# Fitting a nanobody to Nocardia dihydrofolate reductase

This site on Nocardia dihydrofolate reductase poses a mixed chemical problem. Its helices and loops place aromatic and aliphatic side chains beside glutamines, an aspartate and backbone polar groups. A binder has to cover the greasy surfaces without stranding polar atoms away from water or a hydrogen-bond partner.

All structures and binding effects here are computed, not measured.

Target sequence: MRKVIAAFKISADGKYGGPDGYADWVESWPEDFGSWLTTQIDACVLGAEFYPLYEQYWSQVEAAPDEIHPFSGRMPTAEDVEWSGFAAKTPHYVVSKTLKSVTWPNTRILPDLDAVAAMKREPGKDIYLIGGPSIAGAAIDAGLVDELRLIVYPLIVGDGKPLFSSAARHAMQLHTIEQLPEGRLSMVYGIGQ

Starting nanobody (VHH): QVQLQESGGGLVQAGGSLRLSCAASGRTSSIVGMGWFRQAPGKEREFVAAVVWFRGFRYYADSVKGRFTISRDNAKNTVFLQMNSLKPEDTAVYYCAGLERIGFPTDESNYDYWGKGTQVTVSS

Computed backbone of the complex, before any changes:
Amino acid sequence: MRKVIAAFKISADGKYGGPDGYADWVESWPEDFGSWLTTQIDACVLGAEFYPLYEQYWSQVEAAPDEIHPFSGRMPTAEDVEWSGFAAKTPHYVVSKTLKSVTWPNTRILPDLDAVAAMKREPGKDIYLIGGPSIAGAAIDAGLVDELRLIVYPLIVGDGKPLFSSAARHAMQLHTIEQLPEGRLSMVYGIGQ
Amino acid sequence: QVQLQESGGGLVQAGGSLRLSCAASGRTSSIVGMGWFRQAPGKEREFVAAVVWFRGFRYYADSVKGRFTISRDNAKNTVFLQMNSLKPEDTAVYYCAGLERIGFPTDESNYDYWGKGTQVTVSS
């Protein structure tokens, strides 16, 4: 079976962002995940609320890798550029009952998480569940997520958004832990059977 | 179509505070960011602050950094501008604007929707 992998960057107190959901402490999302994910996966799954912004963001990086990104206000990193190229060529699957169309030619709409369960039974590499946090929590509760990867930052956010505020209780098995530069930790957990 | 409605303007003494609101209505799912611009009498309209929906990136004009804070309530499609330590130079009509596509939020030509404006007057 293909594994479903979820990956998040969180604060030491378990927040994925500030009160508005934005993680201003994260400079580059792909920095810690790029070569790790791009060698392991051949499909991406994401929620309908996240897809339009995700598609526009990474399309802009691909189109103008040497220019300040209008939404981040900074130059794309080498990891951002690498991810943009990988994402443009990798199949994406948007889970939605209401979205009618998508822009990227490598993208399809799936009706629900049962369709993701069907994907796991097909041959292929592993599947990256991009998020947002809501669909990731629902997928964990449905027993679909096999692996949770966390980058933990040396930061207490306090009044911020918890990663899994409404998920059920799940036991996990620690597979690996690695200390990263600037006081960060990389942790990989197995979930469920 | 999207319609933008500003509120919260008024008269305030120098050093005071005001909070502006901008409520979006209509086809709001097309908006990817919102910003505030202002126009003082006899001057060109200028950028004040913006927030974009992807990862909540925020932008401020240098003249307002540290004094103004932009925030979002995405449940109501509402953006706020908290204006502290107001100066007479902040006197202007403040306009809310909406972005439909990726573009630099500091560039007014990238905005597709505009409110009618709300007057802010800071007396010395």
């Amino acid at each position: 079976m293909r594994k479903v992998i979820a990956a998040f960057k969180i604060s030491a107190d378990g927040k994925y962002g500030g009160p508005d959901g934005y993680a201003d402490w994260v400079e580059s999302w792909p920095e810690d995940f790029g070569s790790w994910l791009t060698t392991q996966i051949d499909a991406c799954v994401l929620g309908a609320e996240f897809y339009p912004l995700y598609e526009q963001y990474w399309s802009q990086v691909e189109a103008a890798p040497d220019e300040i990104h209008p939404f981040s206000g900074r130059m794309p990193t080498a990891e951002d550029v690498e991810w943009s190229g990988f994402a443009a060529k990798t199949p994406h699957y948007v889970v939605s009952k209401t979205l009618k169309s998508v822009t990227w030619p490598n993208t399809r709409i799936l009706p629900d998480l049962d369709a993701v369960a069907a994907m796991k039974r097909e041959p292929g590499k592993d599947i990256y569940l991009i998020g947002g946090p809501s669909i990731a929590g629902a997928a964990i509760d449905a027993g679909l997520v096999d692996e949770l990867r966390l980058i933990v930052y040396p930061l207490i956010v306090g009044d911020g958004k918890p990663l899994f505020s409404s998920a059920a209780r799940h036991a996990m098995q620690l597979h690996t832990i690695e200390q990263l530069p600037e006081g960060r930790l990389s942790m990989v957990y197995g979930i469920g059977q | 179509q999207v319609q933008l409605q500003e509120s919260g303007g008024g008269l305030v003494q120098a050093g005071g505070s005001l909070r502006l609101s901008c409520a979006a209505s209509g086809r709001t799912s097309s908006i990817v960011g919102m910003g505030w611009f202002r126009q003082a009498p006899g001057k060109e309209r200028e950028f004040v602050a913006a927030v974009v929906w992807f990862r909540g990136f925020r932008y401020y004009a240098d003249s307002v950094k540290g004094r103004f804070t932009i925030s979002r309530d995405n449940a109501k499609n509402t953006v706020f501008l908290q204006m502290n330590s107001l100066k007479p130079e902040d006197t202007a009509v403040y306009y809310c604007a909406g972005l439909e596509r990726i573009g630099f939020p500091t560039d007014e030509s990238n905005y597709d929707y505009w409110g009618k404006g709300t007057q802010v007057t800071v007396s010395s």

Numbering runs sequentially along each chain, without an antibody scheme. Each candidate is made from the current lead, initially the starting nanobody, and compared with it.

## F54L and F104L

Does the F54L/F104L candidate show enhanced affinity over the current lead? No, predicted affinity is diminished. In the lead, CDR2's F54 rests against target F50, L53 and Y57, while CDR3's F104 meets target I68 and P70. The candidate has no reliable bound model. Leucine may cover these surfaces less well than a ring, though either mutation could be responsible.

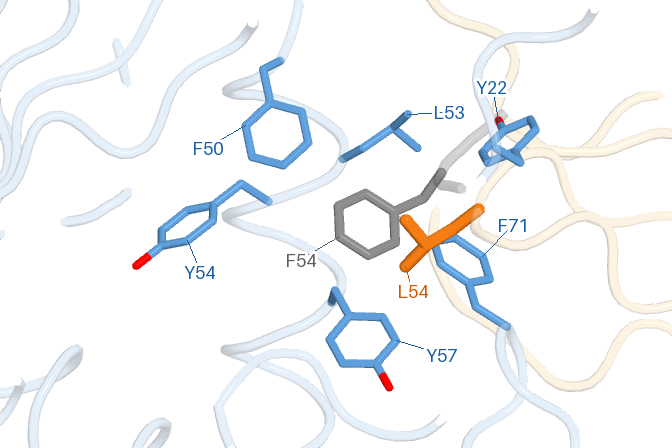
F54L near target F50, L53 and Y57, with the old side chain gray, the new one orange and target residues blue. Dashes in these pictures mark polar contacts in a single prediction; the discussion ignores those that don't recur across predictions.

## I102H and F104M

Is the I102H/F104M candidate a weaker or stronger partner? Weaker, the prediction suggests. CDR3's I102 nestles among target Q56, Q60, P70 and F71, and its backbone hydrogen-bonds to Q56. Histidine brings a polar ring here, while methionine removes the ring at binder position 104. No dependable placement emerges, and the two effects cannot be separated.

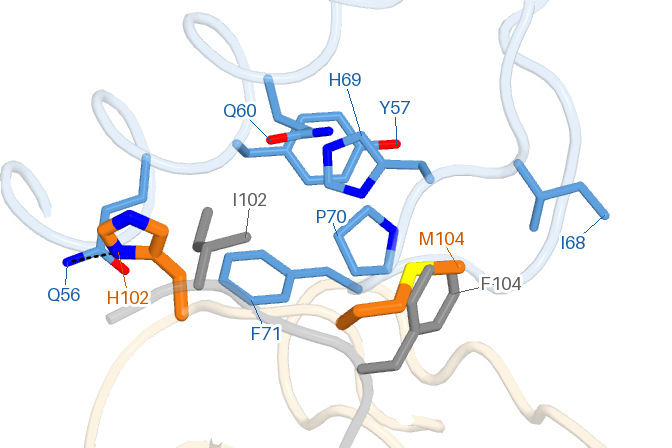
I102H and F104M with target Q56, Q60, I68, P70 and F71.

## R55Q

In which direction does R55Q move binding? Predicted binding stays about level. CDR2's R55 hydrogen-bonds to the backbone of target V26, whereas glutamine leans on target Y22. That hydrogen bond seems replaceable, but the mutation is not kept.

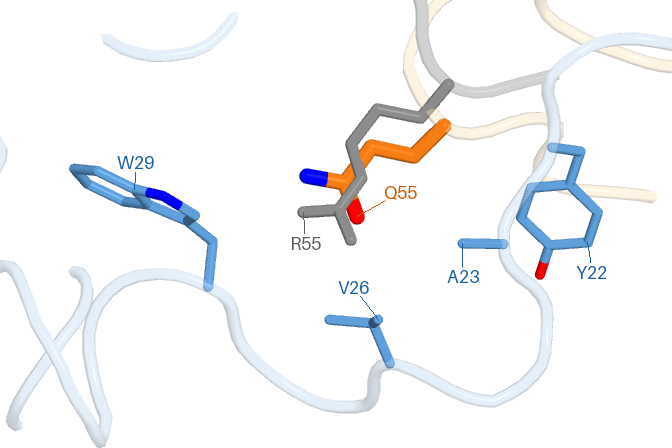
R55Q beside target Y22, V26 and W29.

## I102V

Is the I102V candidate expected to keep, gain or lose binding? It is expected to gain, and becomes the current lead. Valine, one carbon smaller, retains the contacts with target Q56, Q60, P70 and F71 and the backbone hydrogen bond. Binder E100 adds its own backbone hydrogen bond to target Q56. The smaller branched side chain may let CDR3 settle more comfortably.

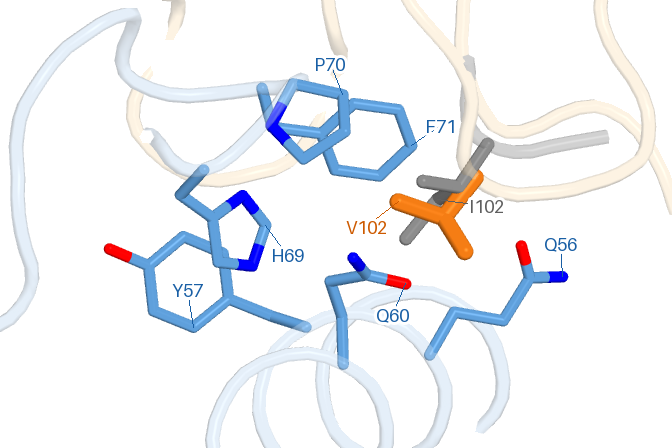
I102V among target Q56, Q60, P70 and F71.

## R55E and F104K

Would R55E/F104K be preferred over the current lead? No, the lead is predicted to bind better. Its R55 hydrogen-bonds to the backbone of target V26 and E27 but lies near the like-charged target R74, and its F104 touches target P70. The candidate cannot be placed with confidence. Any relief from reversing the charge may be outweighed by lost hydrogen bonds or by putting lysine against proline.

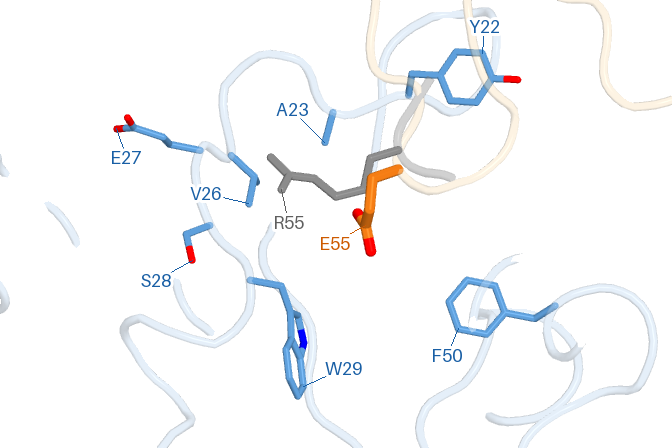
R55E near target V26, E27 and W29.

## G56L

Does the G56L candidate bind more tightly or more loosely? Neither; it is modelled to bind about as well. CDR2's G56 only grazes target Y22, while leucine reaches target D20, G21 and Y22. However, binder E100 loses its backbone hydrogen bond to target Q56, perhaps offsetting the added packing. Glycine stays.

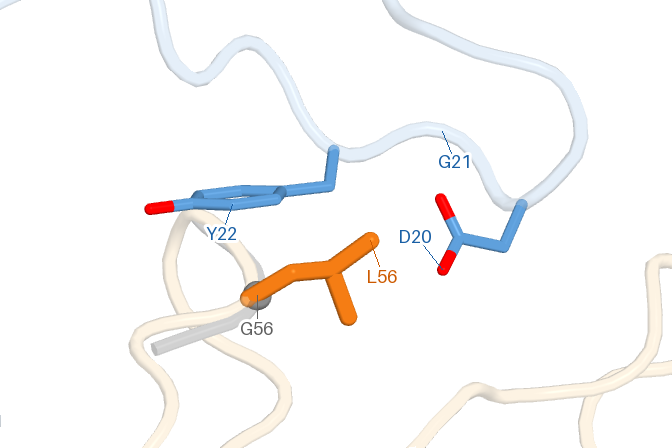
G56L beside target D20, G21 and Y22.

## G103L

Does G103L enhance affinity over the current lead? No, computed affinity is greatly diminished. CDR3's G103 makes only glancing contact with target P70 and F71, and the leucine candidate yields no trustworthy complex. A bulky side chain probably crowds this spot or distorts the loop.

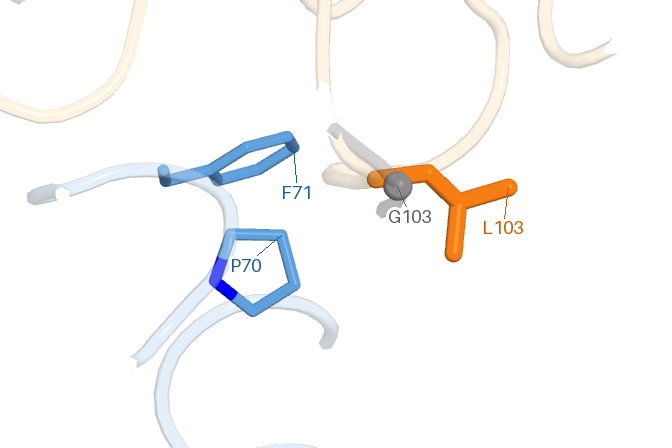
G103L laid onto the earlier design's pose, with target P70 and F71.

## V102H

Is the V102H candidate a weaker or stronger partner? Much weaker, by prediction. Valine fits among target Q56, Q60, P70 and F71, whereas histidine leaves the bound arrangement uncertain. Tested alone, this mutation suggests that a larger, polar ring suits the position poorly.

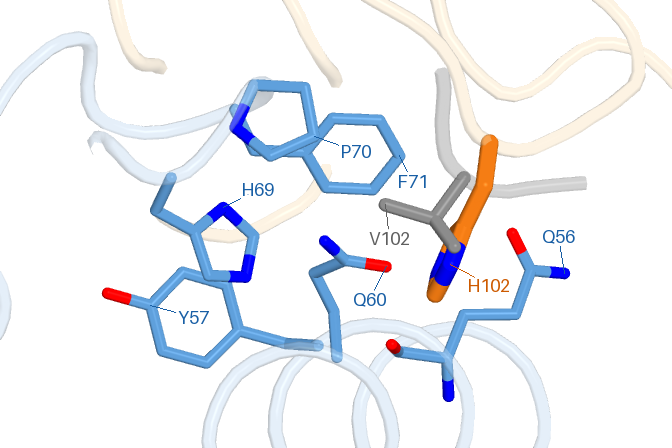
V102H among target Q56, Q60, P70 and F71.

## R101T and F104I

Which way does binding move with R101T/F104I? Sharply downward, in the computation. The lead's R101 brushes target Q56 and F71, and its F104 lies on target P70. With no reliable model of the candidate, contacts cannot explain the drop. Loss of the ring and a reshaped CDR3 are both plausible causes.

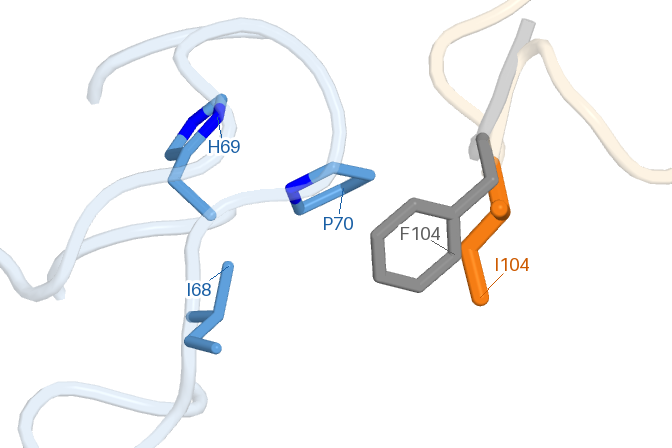
F104I beside target I68, H69 and P70.

## V32T and G103A

Should we expect V32T/G103A to keep, gain or lose binding? A gain is predicted, and both mutations enter the current lead. In CDR1, threonine keeps valine's branched shape and its contacts with target L53 and F71. Binder A103 only skims target P70, so a methyl group seems tolerable where leucine is not.

Elsewhere, binder F54 gains contact with target F71, and binder F104 with target H69. Binder R55 is no longer close to target R74, but loses its hydrogen bond to target E27, as binder E100 does to target Q56. Better aromatic packing and less repulsion may explain the gain, which neither mutation can claim alone.

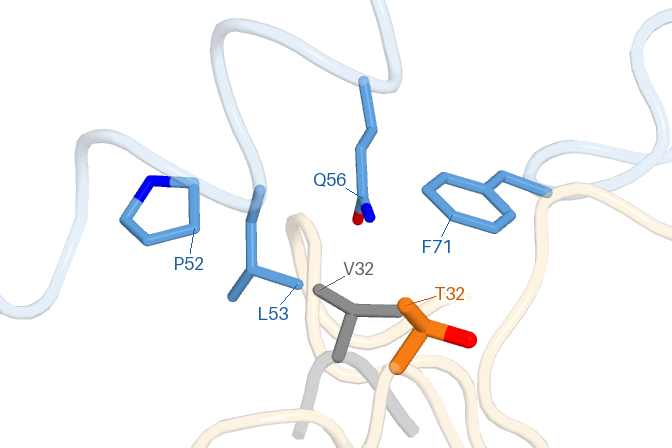
V32T near target P52, L53, Q56 and F71.

## F57L, Y59G and F104L

Would F57L/Y59G/F104L be preferred for engaging the target? No, the current lead is predicted to bind far better. Three binder rings vanish from one target loop: F57 from target F71 and S72, Y59 from its hydrogen bonds to the backbone of target P70 and G73, and F104 from target I68, H69 and P70. No convincing complex remains, suggesting that at least one ring matters considerably.

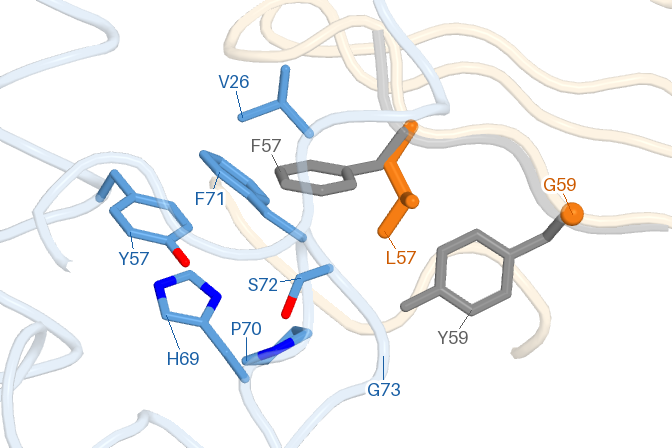
F57L and Y59G laid onto the earlier design's pose, with target P70, F71, S72 and G73.

## F57Y

Does the F57Y candidate bind more tightly or more loosely than the current lead? More loosely, as modelled. Either ring contacts target F71 and S72. Binder Y59 gains a hydrogen bond to the backbone of target F71, while binder F104 loses touch with target H69. This trade does not clearly explain the decline.

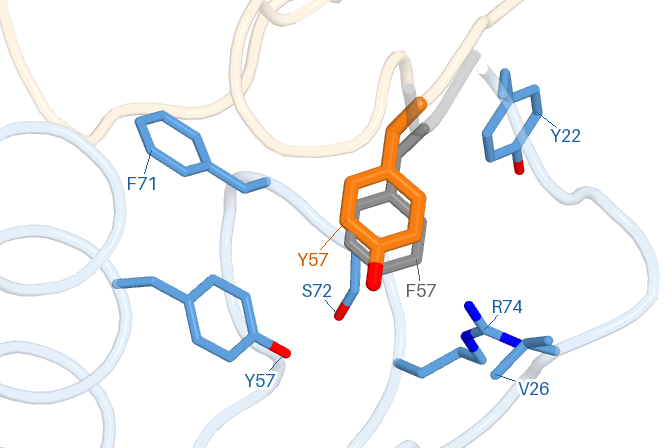
F57Y beside target F71, S72 and R74.

## R58F and E100S

Does R58F/E100S show enhanced affinity? No, predicted affinity is much diminished. CDR2's R58 forms a salt bridge with target D20 and lies against target Y22, whereas binder E100 now scarcely meets target Q56. The candidate's placement is unresolved. Phenylalanine cannot pair with aspartate's charge, making the salt bridge a likely but unproven cause.

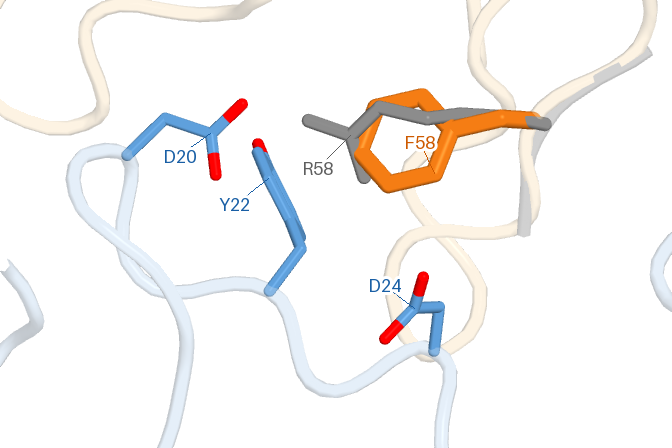
R58F laid onto the earlier design's pose, with target D20, Y22 and D24.

## W53R, R58I and V102I

Is W53R/R58I/V102I a weaker or stronger partner? Far weaker, the calculation indicates. A charge replaces the binder tryptophan that covers target L53, the arginine paired with target D20 disappears, and binder position 102 regains the less favored isoleucine. Each could hurt, and there is no dependable structure to help distinguish them.

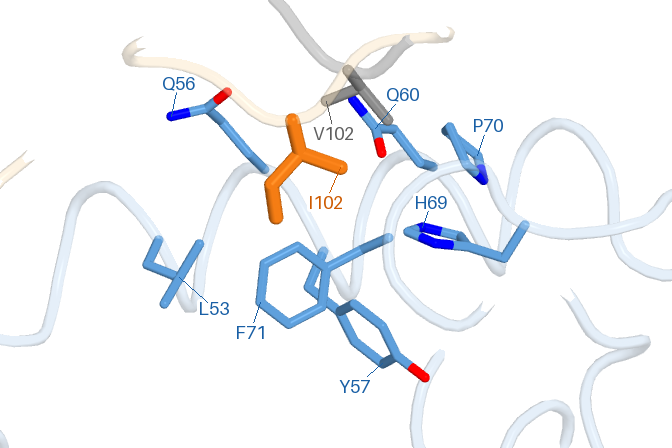
V102I among target Q56, Q60, P70 and F71.

## G33A, R55L and F57Y

In which direction does G33A/R55L/F57Y shift binding? Upward: predicted binding improves, and this candidate becomes the current lead. Binder position 55 trades arginine's contact with target W29 for leucine's with target F50, a natural hydrophobic pairing. Binder position 57 still meets target F71 and S72, and CDR1's position 33 has no consistent target contact before or after. Since F57Y alone is unfavorable, R55L is a plausible contributor, but G33A could act indirectly.

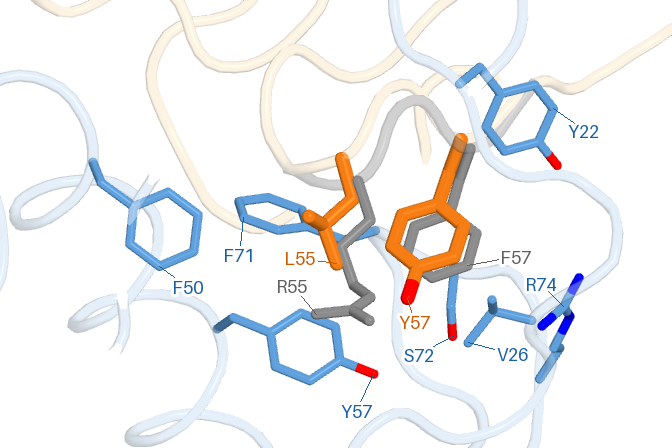
F57Y and R55L with target F50, F71 and S72.

## L55T, Y59F and V102I

Is L55T/Y59F/V102I expected to keep, gain or lose binding? It is expected to lose a great deal. Binder T55 leaves target F50 for target Y57 and F71, hydrogen-bonding to the latter's backbone. Binder F59 still touches target G73 but, lacking a hydroxyl, loses the hydrogen bonds to target P70 and G73. Binder I102 loses target P70.

The changes spread. Binder Y57 shifts from target F71 to G73, and target Y22 exchanges contact with binder R58 for hydrogen bonds to binder R72 and the W53 backbone. The new bonds apparently fail to repay the losses, though no single mutation can be blamed.

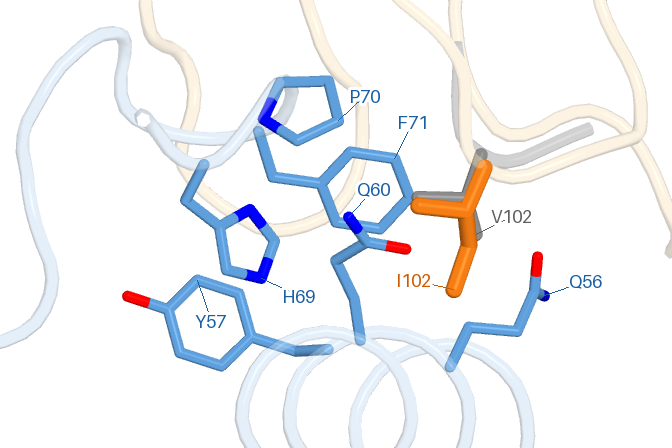
V102I with target Q56, Q60, P70 and F71.

## Y57F

Would the Y57F candidate be preferred over the current lead? No; neither is predicted to bind better, so tyrosine stays. Phenylalanine keeps the contacts with target F71 and S72 and adds one with target Y57. The hydroxyl, unfavorable in the earlier background, seems to matter little here.

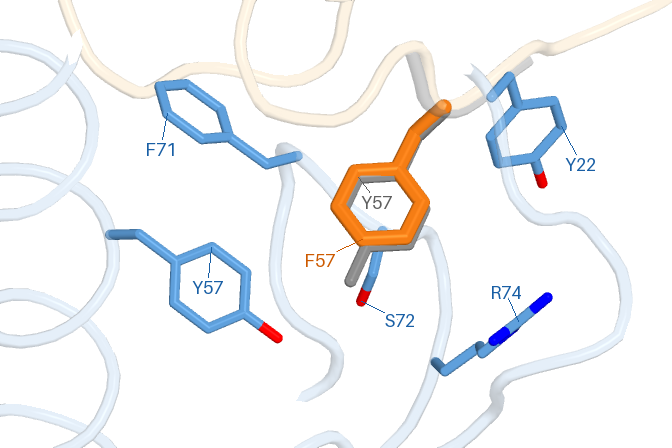
Binder Y57F near target Y57, F71 and S72.

## What this target wants from a binder

The best design carries V32T, G33A, R55L, F57Y, I102V and G103A. It is predicted to bind far better than the starting nanobody, with a confidently modelled interface.

Final sequence: QVQLQESGGGLVQAGGSLRLSCAASGRTSSITAMGWFRQAPGKEREFVAAVVWFLGYRYYADSVKGRFTISRDNAKNTVFLQMNSLKPEDTAVYYCAGLERVAFPTDESNYDYWGKGTQVTVSS

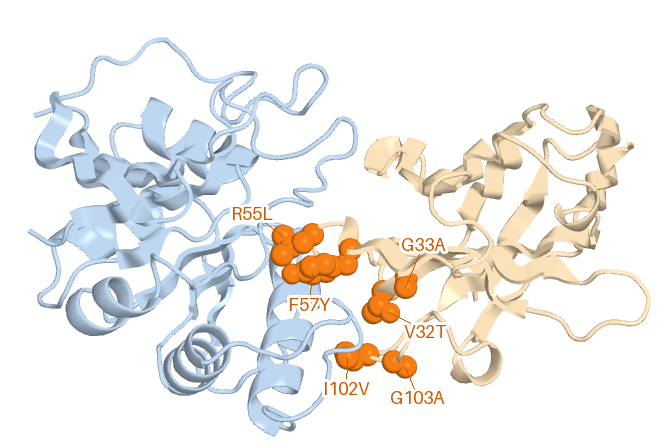
The final complex, with the target pale blue, the binder pale orange and side chains that differ from the start as orange spheres.

The predictions favor broad, largely hydrophobic coverage of target F50, L53 and F71, supplied by binder T32, V52, W53, F54 and L55. Along the target loop from I68 to G73, they favor rings at binder positions 57 and 104, plus a tyrosine at 59 whose hydroxyl reaches the backbone. Binder R58 provides the positive partner for target D20. Support for most of these choices comes from modelled contacts and combined mutations.

The clearest individual preferences lie in CDR3: compact valine at 102 and a small residue at 103. The predictions argue against histidine at 102 or leucine at 103 and, less directly, against removing the interface rings or the salt bridge. Extra contacts alone, as leucine at binder position 56 shows, need not improve predicted binding.